Client: The target is putative 2'-deoxynucleoside 5'-phosphate N-hydrolase 1 from Bacillaceae.
Target sequence: MKIYFAGSIRGGRQDVDRYQELITLLKSYGEVLTEHVGDYSLSVAGQHQLDDVFIHDRDLEWLNSSDLIVAETSVPSLGVGYEIANAEFAGIPIFVLHRKGTNQISAMIHGSKNIEFHEYSTLDEAKELLKNRLEGHKVGQK
Starting binder, a nanobody, with both chains numbered sequentially: QVQLQESGGGLVQAGGSLRLSCAASGNTYDIRRLGWYRQAPGKEREFVAAININGYTRYADSVKGRFTISRDNAKNTVYLQMNSLKPEDTAVYYCASGSGEYWGQGTQVTVSS

Predicted complex (target, then binder):
């Protein structure tokens, strides 16, 4: 299984740590494709080291090559929204995690019937939602 | 609703080739990514290959270089070209939607030695 993880590169240290915890969990279920490789030097500075066309084309190739997108939307991001829209167009299953009590998620994401959307309060809750999705999805009997 | 109908299975000697077809109809979103899965007797169903509407493909390691997935978007049909077949490829082959929600009835592929 290949999983694309999307999350804002503009978040703070707590967001980066949360992303790494989620990515580590997802790696127990398959190969994870993501910009969030655990190198804090790649936040804003990493974007300036790579050509925008290269980043765009690589990330869309990763996304299109995936069986599932997991998007963390608690920190608003035009890039994450763009990735979600491309996944929806490509027919790739979409699983969104949004932390309660942050900003209001866009109706464009929350209103889509093709997006599995979950709010969570704690990181442990987010991990449990992912486990249920990945362990409960298709054991091949249907 | 989505309907998926496989065809093209059969009996073939090891080293031979078969081409499977999956005709899809129904909700356009649910057929944008289609895949092939297989189930051998006494084993769990396993992933074989997938293709999305943009033409991107994914393959299981066990079939890379031998199997090719393709699609005709005008016909909503996905094909699995299976070359260099081995006895281990013997299974029922299922077409499925990318979500895993919709499945075909399956087509038997038997590879004799």
């Amino acid at each position: 299984m290949k999983i694309y993880f999307a999350g804002s590169i503009r978040g703070g240290r707590q967001d980066v740590d949360r992303y790494q915890e989620l990515i580590t969990l997802l790696k127990s279920y398959g190969e994870v494709l993501t910009e969030h490789v655990g190198d804090y030097s790649l936040s804003v500075a990493g974007q300036h080291q790579l050509d925008d066309v290269f980043i765009h084309d690589r990330d869309l190739e990763w996304l299109n090559s995936s069986d599932l997108i997991v998007a963390e939307t608690s920190v608003p991001s035009l890039g994450v929204g763009y990735e979600i829209a491309n996944a929806e167009f490509a027919g790739i299953p979409i699983f969104v995690l949004h932390r309660k009590g942050t900003n209001q998620i866009s109706a464009m994401i929350h209103g889509s019937k093709n997006i599995e959307f979950h709010e969570y309060s704690t990181l442990d809750e987010a991990k449990e939602l992912l486990k249920n999705r990945l362990e409960g999805h298709k054991v091949g009997q249907k | 609703q989505v309907q998926l109908q496989e065809s093209g299975g059969g009996l073939v000697q090891a080293g031979g080739s078969l081409r499977l077809s999956c005709a899809a109809s129904g909700n356009t979103y649910d057929i944008r990514r289609l895949g092939w899965y297989r189930q051998a007797p006494g084993k769990e169903r396993e992933f074989v290959a997938a293709i999305n509407i943009n033409g991107y493909t994914r393959y299981a390691d066990s079939v890379k270089g031998r199997f090719t997935i393709s699609r005709d978007n005008a016909k909503n049909t996905v094909y699995l070209q299976m070359n260099s077949l081995k006895p281990e490829d013997t299974a029922v082959y299922y077409c499925a939607s990318g979500s895993g929600e919709y499945w075909g009835q399956g087509t038997q592929v038997t590879v004799s030695s």

Consultant: Every structure and every effect on binding discussed here is computed, taken from how a structure prediction model scores the interface, and none is measured.

Client: The first mutant pairs two changes in the binder's CDR3, p.Ser99Ile and p.Glu101Asp. In the template, Ser99 only grazes the target's Pro93, and Glu101 has no steady contact. Gain, loss, or neutral for binding?

Consultant: Gain, by prediction, so both changes are carried into the template. Ile99 now rests against the target's Met1, Asp67, Arg133 and His137, and its backbone hydrogen-bonds to His137. Asp101 forms a salt bridge with Arg133. A larger, nonpolar side chain probably gives residue 99 more to pack with, but the pair is tested together, so the credit can't be divided.

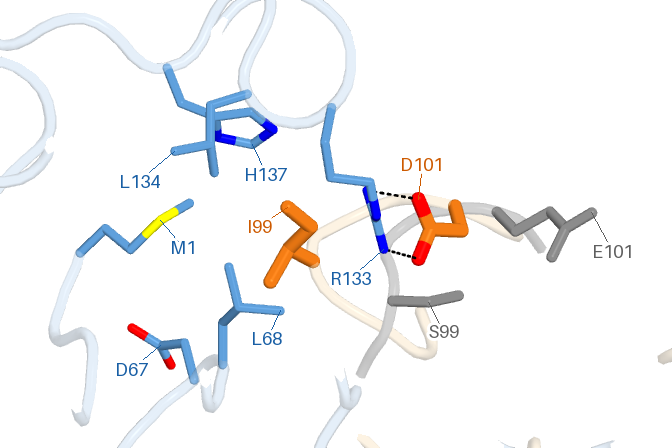
Close-up of p.Ser99Ile and p.Glu101Asp near target residues Met1, Asp67, Arg133 and His137, with the old side chains gray, the new ones orange and the target blue. The close-ups each come from a single predicted structure, whose polar contacts are dashed; a bond that most other predictions lack is treated as absent in the text.

Client: What happens to affinity when p.Arg32Phe, in CDR1, and p.Asp101Leu, in CDR3, go in together? Arg32's side chain hydrogen-bonds to the backbone of the target's Glu88 and packs against Gly91, while Asp101 holds the salt bridge to Arg133.

Consultant: Affinity is predicted to fall a long way, and the template stays as it was. The model can't place this mutant reliably, so there are no new contacts to read. Neither Phe nor Leu has a side chain able to replace the lost hydrogen bond or salt bridge, which may be the reason, though the two changes can't be separated.

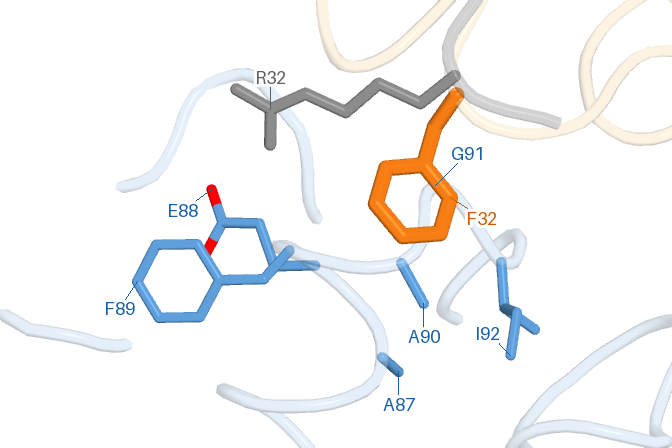
Close-up of p.Arg32Phe, with the mutant laid onto the earlier design's pose, near target residues Glu88, Phe89, Ala90 and Gly91.

Client: What happens to binding if we go with p.Arg33Lys in CDR1? Arg33 makes a salt bridge with the target's Asp67 and packs on Asp67, Gly91 and Ile92.

Consultant: Binding gets much weaker in the prediction, and the template is unchanged. No trustworthy pose comes out, so the contacts don't explain the size of the drop. Lys keeps the positive charge, which suggests that charge alone isn't enough at this position.

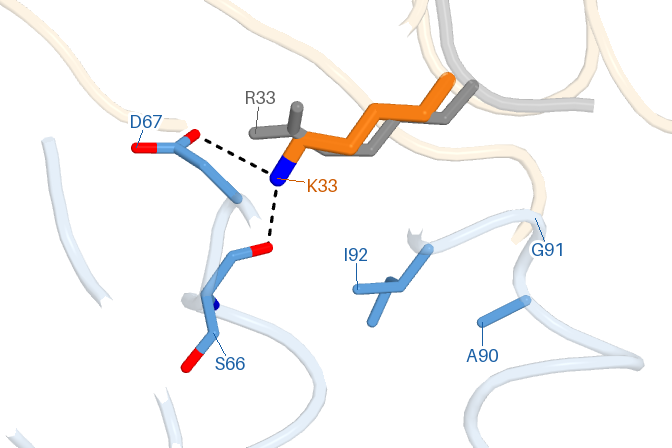
Close-up of p.Arg33Lys near target residues Ser66, Asp67, Gly91 and Ile92.

Client: Does p.Ile99Glu make the binder stick better to the target? Ile99 currently packs on Met1, Asp67, Arg133 and His137, with its backbone bonded to His137.

Consultant: No, it is predicted to make binding far worse, so Ile99 stays. The mutant's placement is too uncertain to yield contacts. A likely factor is that a nonpolar side chain gives way to a negatively charged one in a spot that includes the target's own negative Asp67.

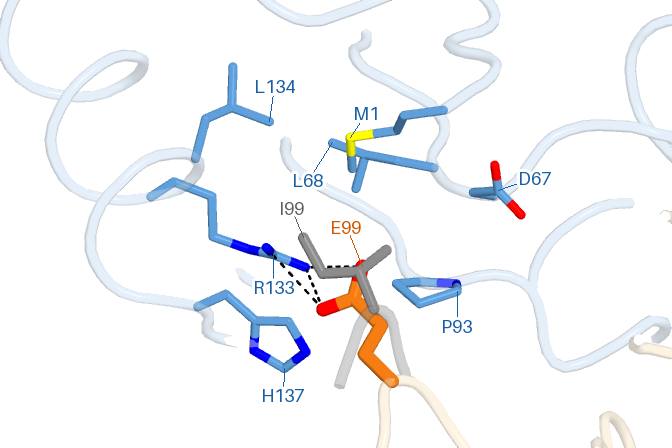
Close-up of p.Ile99Glu near target residues Met1, Asp67, Arg133 and His137.

Client: Label the double mutant p.Arg33Tyr, in CDR1, with p.Tyr56Asn, in CDR2, as gain, loss, or neutral. Arg33 has its salt bridge to Asp67 and its packing on Gly91 and Ile92; Tyr56 packs on the target's Glu61 and Asn64.

Consultant: Loss, by prediction, plain rather than extreme, and the template stands. The binder settles in a different pose. Tyr33 hydrogen-bonds to the backbone of Ile92 and Asn114 and packs on both and on Pro93, while Asn56 bonds to the backbone of Glu88 and packs on Phe89. Even with these new contacts, uncharged Tyr can't restore the salt bridge to Asp67, which may be part of the cost. The share owed to Asn56 is unknown.

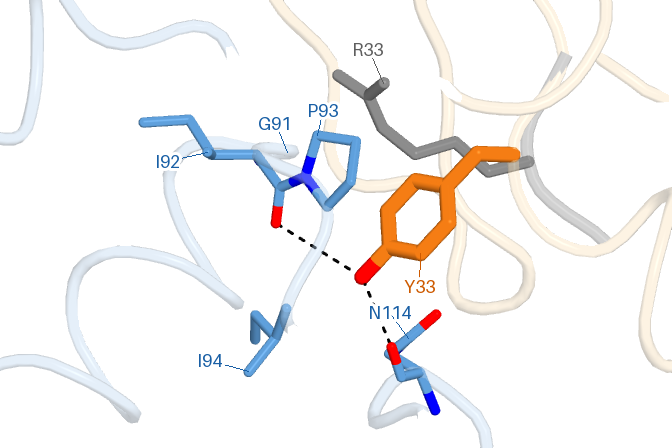
Close-up of p.Arg33Tyr, with the old binder laid onto the new pose, near target residues Gly91, Ile92, Pro93 and Asn114.

Client: What happens to affinity when p.Ile53Met, in CDR2, and p.Ile99Phe, in CDR3, are introduced? Ile53 packs on the target's Ala90, and Ile99 has the contacts already described.

Consultant: Affinity is predicted to fall sharply, and neither change is kept. Met53 packs on Phe89 and Ala90 and adds a backbone-to-backbone hydrogen bond with Ala90. Phe99 packs on Met1, Pro93, Arg133, Leu134 and His137, but loses Asp67 and the backbone bond to His137. That lost bond may matter, yet the contacts as a whole don't account for so large a drop.

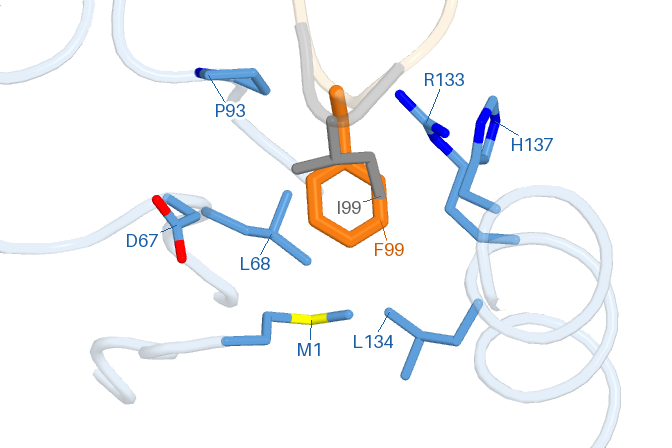
Close-up of p.Ile99Phe near target residues Met1, Pro93, Arg133, Leu134 and His137.

Client: What happens to binding if we go with p.Arg33Leu and p.Ile99Gly together? That replaces the Asp67 salt-bridge partner in CDR1 and the packing residue in CDR3.

Consultant: It gets far weaker, according to the prediction, and the template holds. The model settles on no dependable pose. Leu has no charge to offer Asp67, and Gly has no side chain to pack, so either change could plausibly hurt; this mutant can't say which dominates.

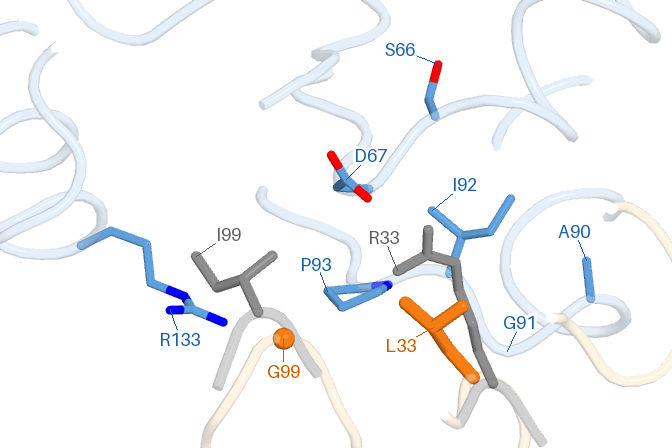
Close-up of p.Ile99Gly and p.Arg33Leu, with the mutant laid onto the earlier design's pose, near target residues Asp67, Gly91, Ile92 and Arg133.

Client: Does p.Arg58Ser, in CDR2, make the binder stick better? Arg58 forms a salt bridge with the target's Asp67 and packs on Lys2.

Consultant: No, binding is predicted to be far worse, and Arg58 remains. Again the mutant has no pose worth reading. Ser is short and uncharged, so it can't form the salt bridge with Asp67, and that is the probable cause.

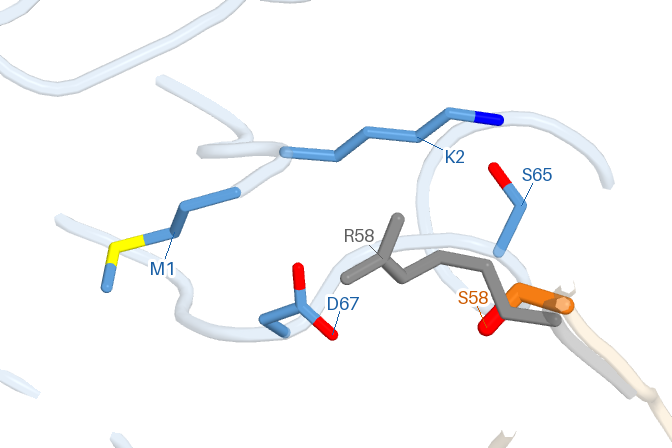
Close-up of p.Arg58Ser near target residues Met1, Lys2, Ser65 and Asp67.

Client: Now p.Ile53Met by itself, where Ile53 packs on Ala90. Gain, loss, or neutral?

Consultant: Loss, by prediction, though a smaller one than when it is paired with p.Ile99Phe; the template keeps Ile53. Met53 packs on Ala90 and Gly91 and makes the backbone-to-backbone bond with Ala90. Elsewhere, Arg32 reaches Asn114, Arg33 reaches Pro93 and Asn54 reaches Ala90, but the binder's Tyr29 loses its packing on Glu88 and Gly91 and its hydrogen bond to the backbone of Ile92. The local contacts look sound, so the cost may lie in what Tyr29 gives up.

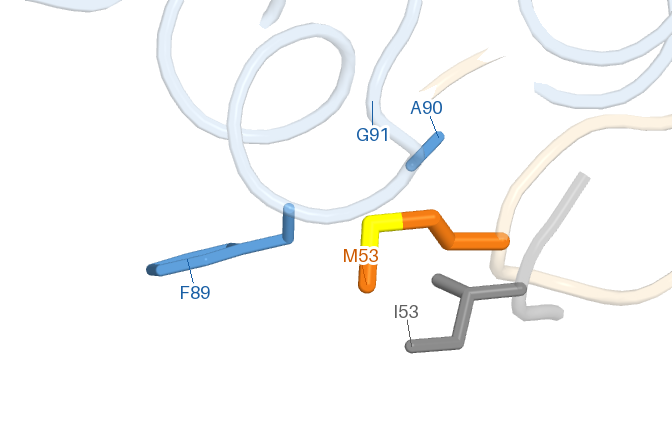
Close-up of p.Ile53Met near target residues Phe89, Ala90 and Gly91.

Client: What happens to affinity with p.Ile99Asn and p.Asp101Glu, both in CDR3? Ile99 packs on Met1, Asp67, Arg133 and His137, and Asp101 salt-bridges to Arg133.

Consultant: Affinity is predicted to fall heavily, and the template is kept. Asn99 merely brushes Pro93, and Glu101 merely brushes Lys142, so the Arg133 salt bridge is gone. Tyr29 also loses its bond to Ile92. Polar Asn probably packs less well than Ile, but the pair leaves the role of Glu101 open.

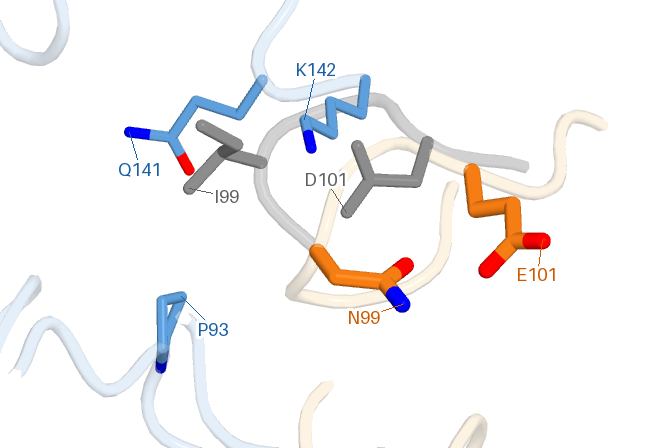
Close-up of p.Ile99Asn and p.Asp101Glu, with the old binder laid onto the new pose, near target residues Pro93, Gln141 and Lys142.

Client: What happens to binding if we go with p.Arg58Lys? Arg58 is the CDR2 residue paired with Asp67 and packed on Lys2.

Consultant: It becomes much weaker in the prediction, so Arg58 stays. The pose is too unsure to show what Lys58 does, and the contacts offer no explanation. As at position 33, keeping the positive charge is apparently not sufficient.

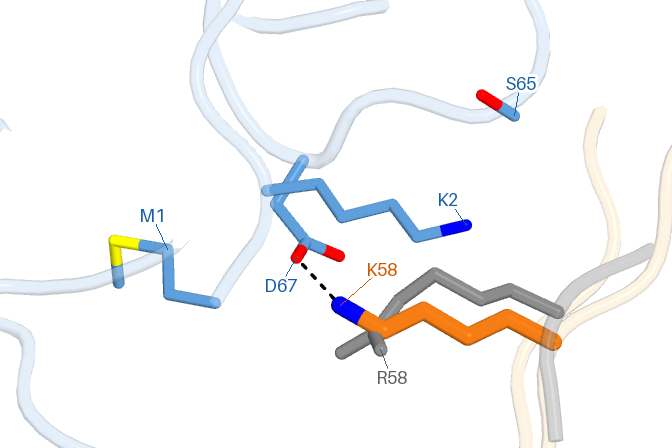
Close-up of p.Arg58Lys near target residues Met1, Lys2, Ser65 and Asp67.

Client: Does p.Ile99Asn alone, with Asp101 left in place, make the binder stick better?

Consultant: No, binding is predicted to be far worse, and the template is unchanged. Asn99 only skims Pro93, and the untouched Asp101 loses its salt bridge with Arg133 as well. So this change is enough for a large loss without any help from position 101, probably because a polar side chain replaces a nonpolar one that packs well.

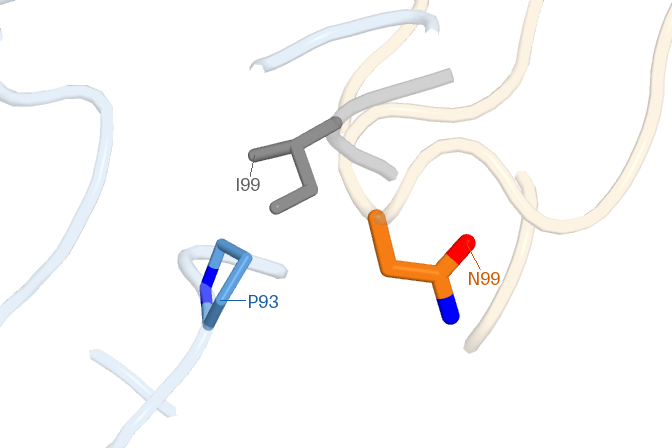
Close-up of p.Ile99Asn, with the old binder laid onto the new pose, near target residue Pro93.

Client: Label p.Arg32Tyr, in CDR1, as gain, loss, or neutral. Arg32 bonds to the backbone of Glu88 and packs on Gly91.

Consultant: Loss, and a large one by prediction; Arg32 is retained. Tyr32 has only a glancing contact with Gly91, and the neighbouring Arg33 no longer packs on Ile92. The missing hydrogen bond to Glu88 is the likeliest cost.

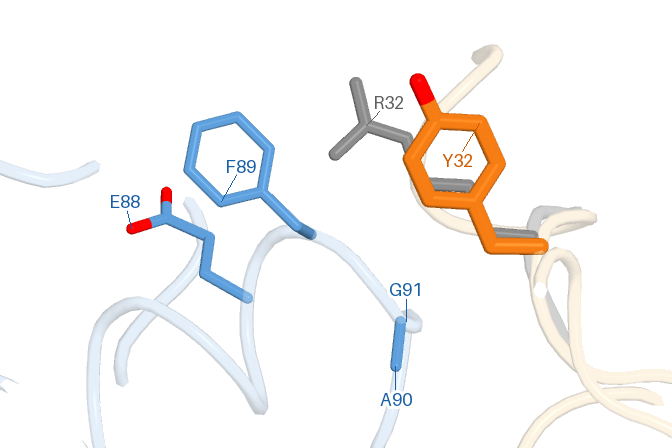
Close-up of p.Arg32Tyr near target residues Glu88, Phe89, Ala90 and Gly91.

Client: What happens to affinity when p.Tyr29Gln and p.Arg32His enter CDR1 together? Tyr29 packs on Glu88, Gly91 and Asn114 and bonds to the backbone of Ile92; Arg32 has the contacts just given.

Consultant: Affinity is predicted to drop steeply, and the template stands. The pose shifts: Gln29 finds no lasting contact, and His32 bonds to the backbone of Lys113 instead. Asn52 also loses its hydrogen bond to Asn64. Gln lacks an aromatic ring to pack, which may contribute, but the two changes can't be told apart.

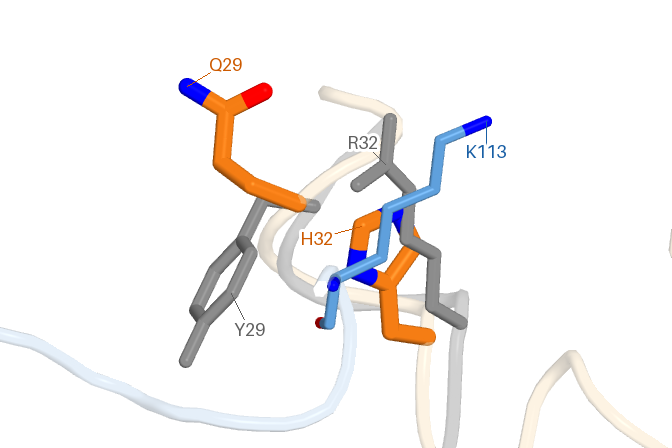
Close-up of p.Tyr29Gln and p.Arg32His, with the old binder laid onto the new pose, near target residue Lys113.

Client: What happens to binding if we go with p.Tyr29Phe alone? Tyr29 has the same packing and the same bond to Ile92.

Consultant: It improves, by prediction, and Phe29 joins the template. Phe29 packs on Glu88, Gly91, Ile92 and Asn114, while the hydrogen bond to Ile92's backbone disappears. The ring's packing seems to count for more here than the hydroxyl, perhaps because Phe suits nonpolar Ile92.

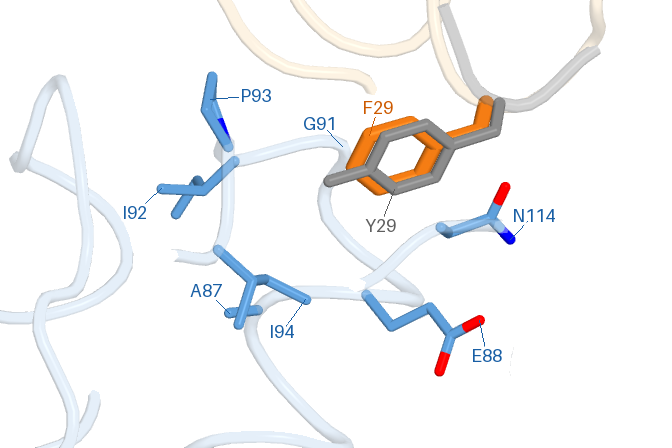
Close-up of p.Tyr29Phe near target residues Glu88, Gly91, Ile92 and Asn114.

Client: Which design comes out best overall?

Consultant: The one carrying p.Ser99Ile, p.Glu101Asp and p.Tyr29Phe. It is predicted to bind far better than the starting design, with moderate confidence in its interface.
Best design: QVQLQESGGGLVQAGGSLRLSCAASGNTFDIRRLGWYRQAPGKEREFVAAININGYTRYADSVKGRFTISRDNAKNTVYLQMNSLKPEDTAVYYCASGIGDYWGQGTQVTVSS

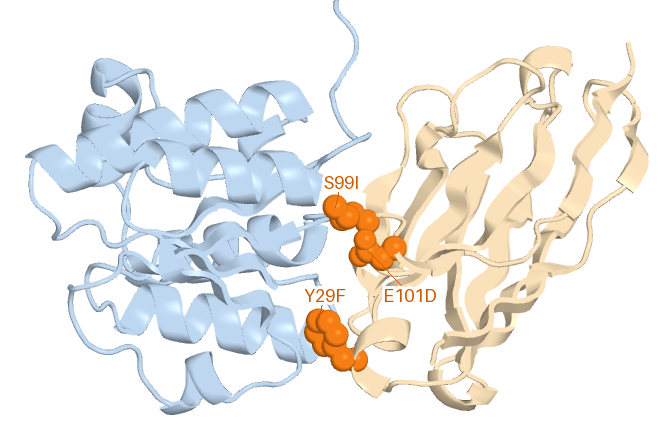
The whole final complex, with the target pale blue, the binder pale orange and the side chains that differ from the start shown as orange spheres.

Client: What does this target want from a binder?

Consultant: The predictions favor arginine at 32, 33 and 58. Arg32 bonds to the backbone of Glu88, while Arg33 and Arg58 both pair with the target's Asp67. Lysine fails at 33 and 58, so a positive charge alone is no substitute, and Tyr fails at 32.

Position 29 favors an aromatic side chain, with Phe ahead of Tyr; Gln does badly, though only alongside a change at 32. Position 99 favors Ile, set among Met1, Asp67, Arg133 and His137. Asn and Glu there are best avoided, and Phe and Gly look poor too, though each comes with a second change. Position 53 favors Ile over Met.

Asp101 is a reasonable choice for its salt bridge to Arg133, but it is never tested alone. Asn52, Asn54 and Tyr56 also touch the target, around Asn64, and are sensible to keep, though no mutant isolates their worth.